The target was the putative Se/S carrier protein-like domain-containing protein from Clostridium.

Target sequence: MGNKRYYILFPSHTEGMKMEKLLKGSKLEYTIVPTPREISSCCGISIMYSKKDEEEIKLMARQHNVKTLGFHCVDKKIVNPYL

Starting minibinder sequence: SIERRLRREFRRARNGGVREMRRFLRVLRRAIDDLVRRTGEREHRQLRREFRNAYREFREFVRKGEMTPDAHRLFSISFRHIRDQVIAIQRRVN

Predicted complex (target, then binder):
């Protein structure tokens, strides 16, 4: 619950920007963050979002033809590189 | 040091415009190329590929006049992440 983070990955900055514009207009909660190292990606930025909004965001992406590399869950305990 | 140069140039790029970003990216590119030349590691070549892809996209945004404040912020996040990886590698190999 509290240790999981949810990310949208993108093939490019262009697609990430398209998604951000939609989220900003919708007032849904989101944050632009570097793509987690645990997830292989060709784009260095991703969008962190609230799980409760995931289905709405997926619909929004489909309706506006935003290309994504998927919606990914990362456990924060696993992402600590200091071990 | 190159780490201090990278941090300074990024601060200027983040707070500036396209010109300041280009200056930072030149310094970052040189640092990445140097790392790949010195180490030859596959991981470092992958970092160079990530940089090259992001840089190519940045240049297209500039050419098309699409470098809005939001675009600039998004590219700053991406390039800061690449910079941090370069610095981490340099600390390990030095």

All structures and outcomes described here were computational predictions, not laboratory measurements.

The first round applied E50D+L74P+F75L to the binder. In helix 4, L74 had rested against target H13, M17 and I45, and F75 against H13, while E50 in helix 3 had grazed target G44. The combination was predicted to be detrimental, and the starting design remained the incumbent. P74 retained only M17, whereas L75 still met H13. Proline probably disturbed the helix and removed nonpolar surface, although its effect was not isolated.

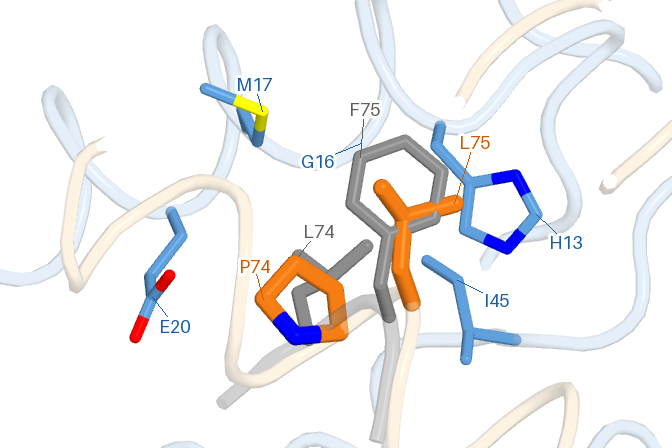
Binder L74P+F75L near target H13, M17 and I45, with old side chains in gray, new ones in orange and target residues in blue. Only one of the repeated predictions is pictured each time, with dashes for its possible hydrogen bonds; only those that persist from model to model count as bonds in the text.

Round two introduced A54I+F61M+R73D. In helix 3, A54 had brushed target H13 and F61 had lain against T14 and M17; R73 in helix 4 had formed a salt bridge with target E20. The variant was expected to bind about as before and was not kept. M61 made only light contact and D73 nothing persistent, suggesting that neither the ring nor the salt bridge was essential.

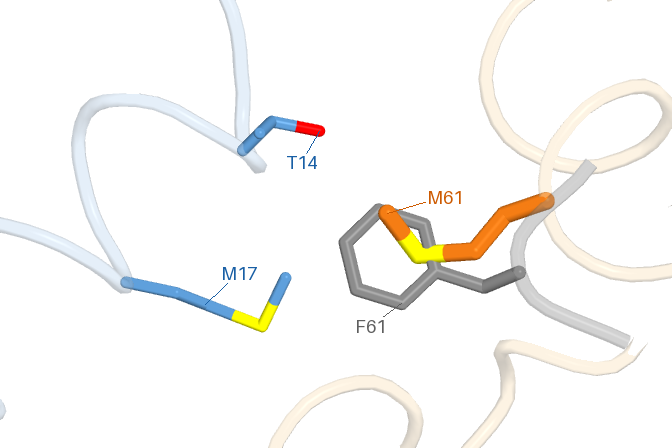
Binder F61M beside target T14 and M17.

Round three tested E57T in helix 3. The glutamate had contacted target S12 and hydrogen-bonded to H13 and T14, including their backbone. Modelled binding weakened greatly, and the variant could not be placed reliably on the target. Threonine, shorter and uncharged, presumably could not reproduce the carboxylate's hydrogen bonds at the start of the target helix.

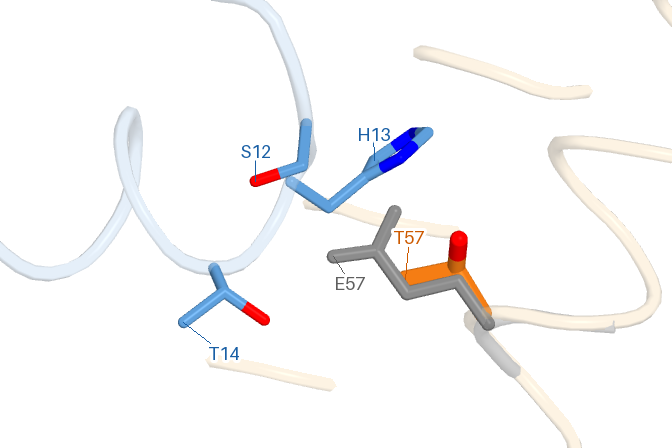
Binder E57T, superimposed on the incumbent's pose, with target S12, H13 and T14.

Round four made F75N, replacing the ring that lay against target H13. The computed verdict was strongly detrimental. N75 scarcely reached H13, and binder E57 lost its hydrogen bond to the backbone of target T14. A polar amide probably covered the histidine poorly, unsettling the neighbouring interactions.

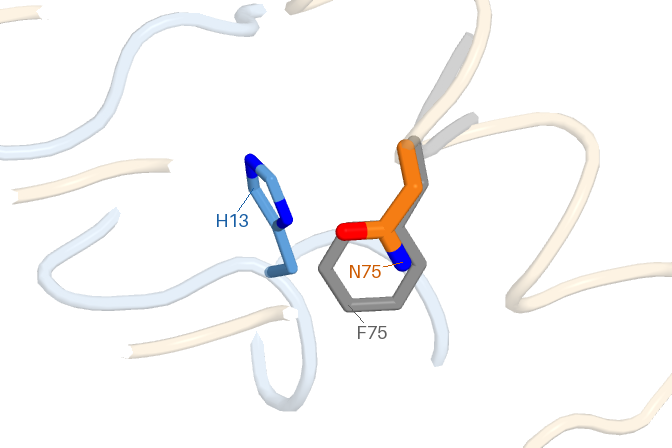
Binder F75N beside target H13.

Round five combined E50Q+L74H+F75A. E50 had skimmed target G44, L74 had met H13, M17 and I45, and F75 had adjoined H13. The variant was predicted to bind far less readily, with no dependable arrangement of the complex. Losing adjacent large hydrophobic side chains was a plausible cause, but the substitutions could not be judged separately.

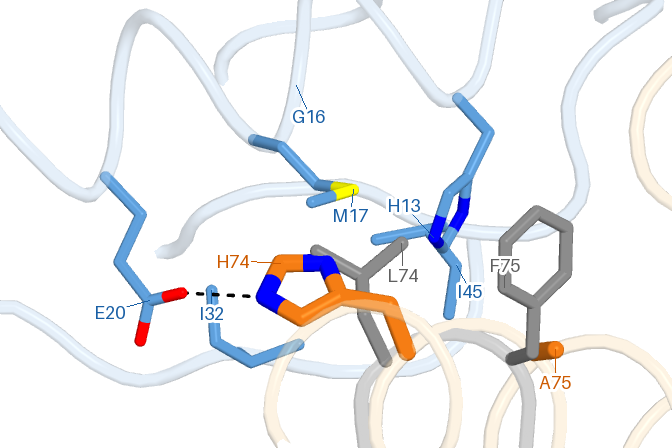
Binder L74H+F75A near target H13, M17, I32 and I45.

Round six introduced H81S in helix 4, where the histidine had leaned on target P34. Predicted association with the target strengthened, and the variant became the incumbent. S81 still touched P34. The smaller residue may have fitted more easily, but the unchanged contacts did not explain the gain.

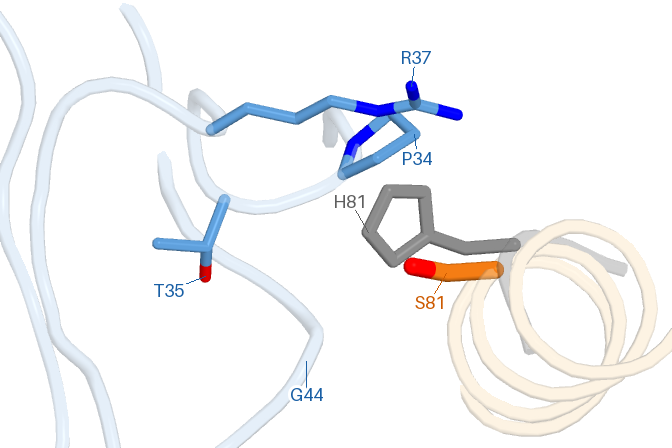
Binder H81S with target P34, T35, R37 and G44.

Round seven applied F61Y+L74F+F75R to the hydrophobic residues that together covered target H13, T14, M17 and I45. The set was computed to be highly detrimental. Y61 hydrogen-bonded to target T14 and R75 to H13, and F74 extended its reach to G16, E20 and I32, while binder I77 lost target P34. Crowding at position 74 or partial burial of a charge at 75 may have outweighed the added contacts.

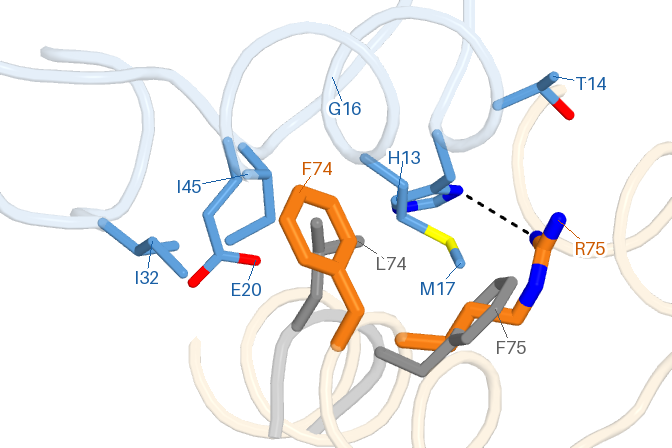
Binder L74F+F75R among target H13, G16, M17, E20, I32 and I45.

Round eight tested F75T, again exchanging the ring beside target H13. Predicted binding stayed about the same, so the incumbent kept F75. T75 maintained contact with H13, which binder F61 now also met, although L74 no longer did. Threonine's methyl group may have supplied nonpolar contact that asparagine could not, though the two were tested on different incumbents.

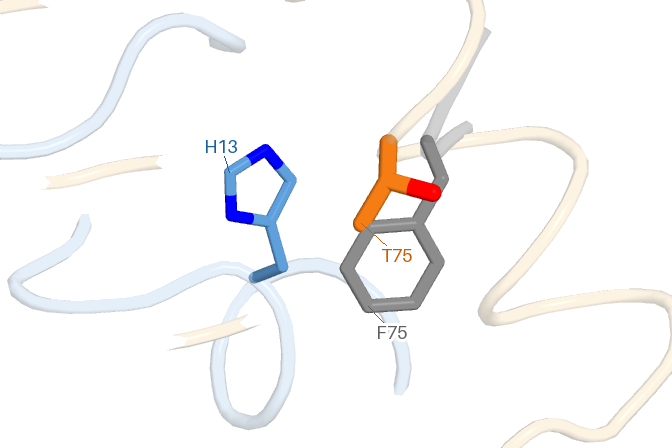
Binder F75T beside target H13.

Round nine placed E50W at the edge of the interface, where the glutamate had only grazed target G44. The modelled interaction weakened, and the substitution was dropped. W50 made fuller contact with G44, so the contacts offered no clear explanation; a bulky ring may have been awkward beside this target loop.

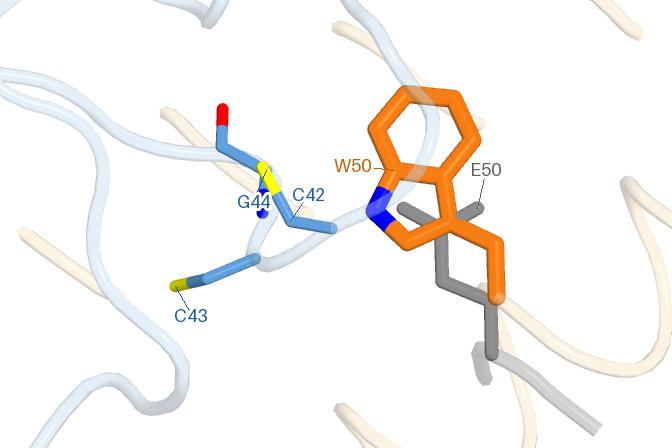
Binder E50W near target C42, C43 and G44.

Round ten made S78T in helix 4, where the serine had both touched and hydrogen-bonded to target H13. The substitution was predicted to be beneficial and joined H81S in the incumbent. T78 preserved both interactions and reached target G44, probably because it added a methyl group while retaining a hydroxyl. The gain came despite binder D70 losing its salt bridge to target K24 and binder L74 losing contact with H13.

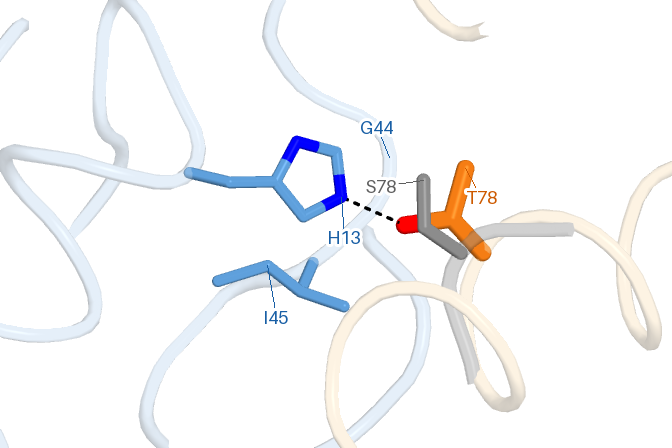
Binder S78T with target H13, G44 and I45.

Round eleven combined F61L+M67I+A71L. F61 had by then contacted target H13, T14 and M17, A71 in helix 4 had touched M17, and the loop residue M67 had no lasting target contact. The variant was expected to bind more readily, and all three substitutions were carried forward. L71 spanned H13 and M17, L61 only brushed T14, and I67 stayed off the interface. Binder D70 also gained target M17, while L74 lost I45. The larger residue at 71 may have taken over surface vacated at 61, but no substitution could be credited alone.

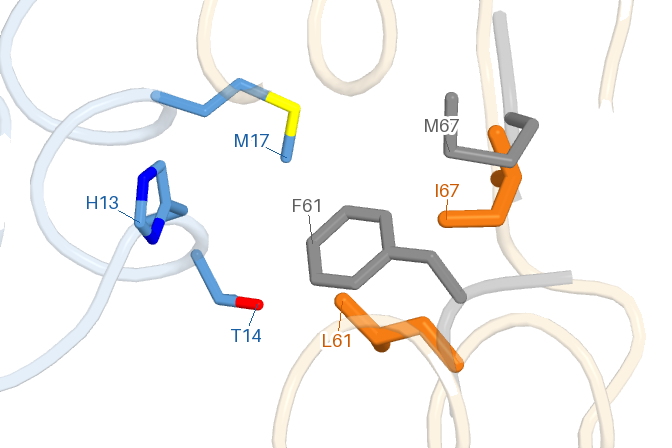
Binder F61L+M67I near target H13, T14 and M17.

Round twelve tested T68I at a loop position in faint contact with target M17. Predicted binding weakened sharply, and no trustworthy placement emerged. So slight a contact could hardly account for this. The threonine hydroxyl may instead have stabilized the start of binder helix 4, a role isoleucine could not fill.

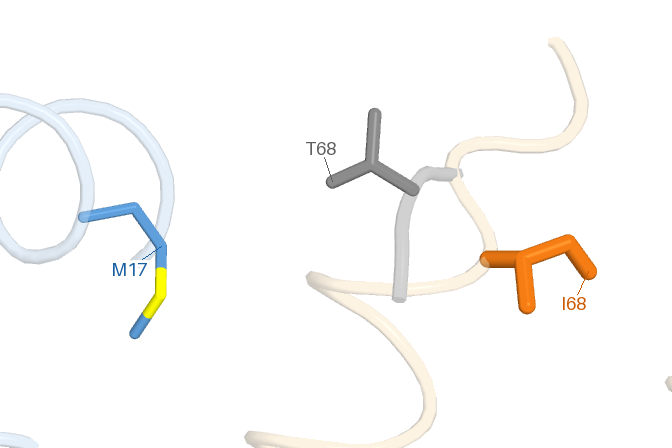
Binder T68I beside target M17.

Round thirteen introduced R23A in helix 2, where the arginine had made no sustained contact with the target. The computed effect was inconsequential, and the incumbent stood. A23 likewise found no partner, consistent with a position remote from the interface.

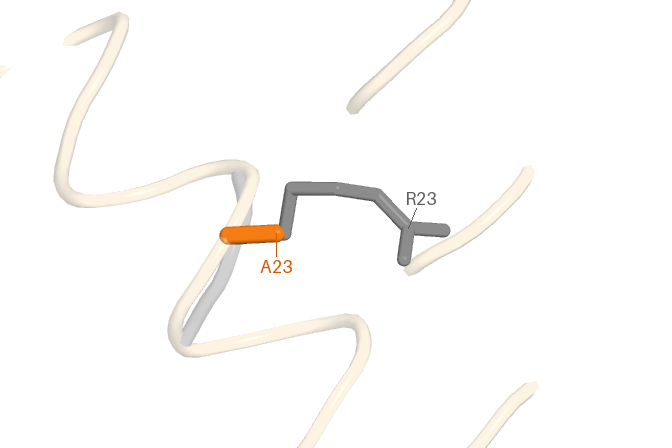
Binder R23A, with no target residue near enough to be drawn.

Round fourteen applied E43K+N53R+Q90L, the first two in helix 3 and the third in helix 4. None of the original residues had consistently engaged the target. The variant was predicted to bind much as before and was set aside. Only R53 gained a contact, with target S41, apparently too peripheral to matter.

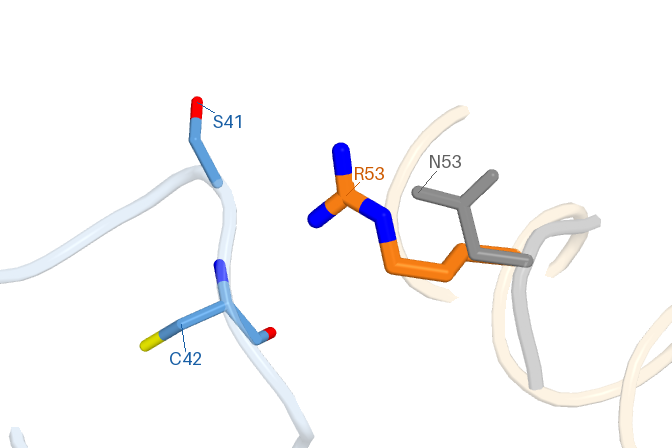
Binder N53R, from the combined variant, near target S41 and C42.

Round fifteen made N53R alone, replacing the same asparagine, which lacked a regular target partner. Modelled binding persisted essentially unchanged, and N53 was retained. R53 lightly touched target S41 and C42, supporting the inference that reaching this loop added little.

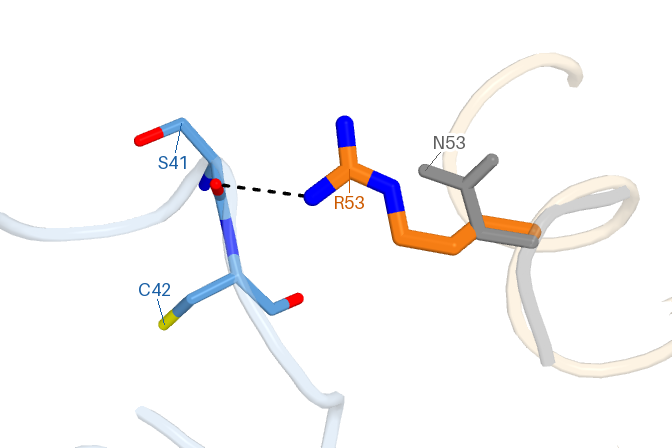
Binder N53R alone, near target S41 and C42.

Round sixteen combined E57Y+F75H+T78Q. All three original residues had contacted target H13, with E57 and T78 hydrogen-bonding to it and E57 also to the backbone of T14. The predicted effect was severely detrimental, leaving the binder's position on the target uncertain. Given the result for E57T, losing the glutamate may have been enough, although the other substitutions could have contributed.

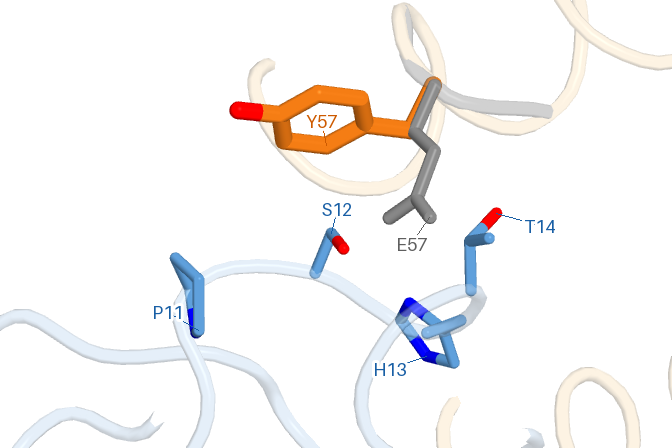
Binder E57Y, superimposed on the incumbent's pose, with target P11, S12, H13 and T14.

Round seventeen tested H44A in helix 3, where the histidine had no stable target contact. The variant was expected to bind about as readily as the incumbent and was not adopted. A44 also stayed clear of the target, which probably explained the tolerance.

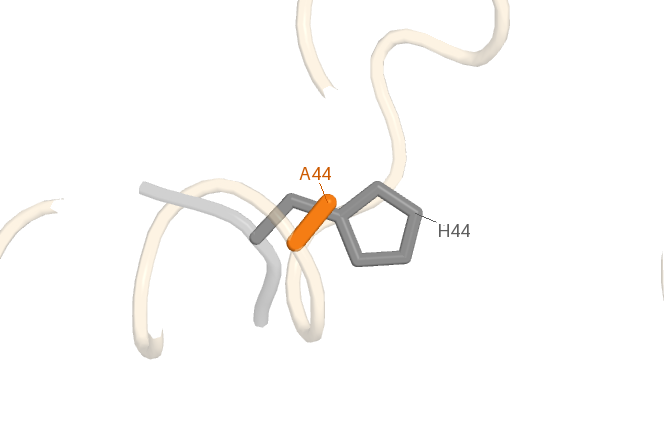
Binder H44A, with no target residue close enough to be shown.

The best design overall was the incumbent from round eleven, carrying F61L+M67I+A71L+S78T+H81S. It was predicted to be far better than the starting design, and its interface was modelled with confidence.

Final sequence: SIERRLRREFRRARNGGVREMRRFLRVLRRAIDDLVRRTGEREHRQLRREFRNAYREFRELVRKGEITPDLHRLFSITFRSIRDQVIAIQRRVN

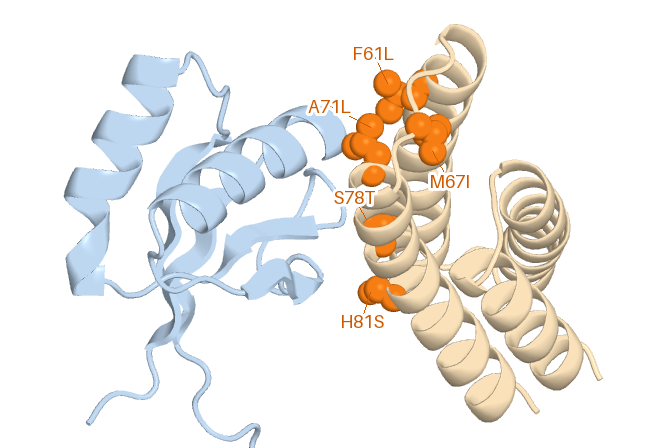
The whole final complex, with the target in pale blue, the binder in pale orange and side chains that differ from the start as orange spheres.

Taken together, the predictions favored a binder that surrounded target H13 and covered the nonpolar surface beside it. The polar anchors were a glutamate at binder position 57, hydrogen-bonding to the backbone of target H13 and T14, and a small hydroxyl-bearing residue at 78, preferably threonine. Around them, binder L71, L74, F75 and I77 supplied hydrophobic contact with target H13, M17, I32, P34 and I45, although I77 was never varied and L71 was tested only alongside L61 and I67. Serine was preferred to histidine at binder position 81, and threonine was tolerated at 75. The salt bridges to target E20 and K24 appeared dispensable, and the substitutions at binder positions 23, 43, 44, 53 and 90 made little difference. Within the binder, the predictions argued against replacing E57 and against asparagine at 75, isoleucine at 68 or tryptophan at 50. They also disfavored every combination that replaced L74 and F75 together, even one that created new contacts.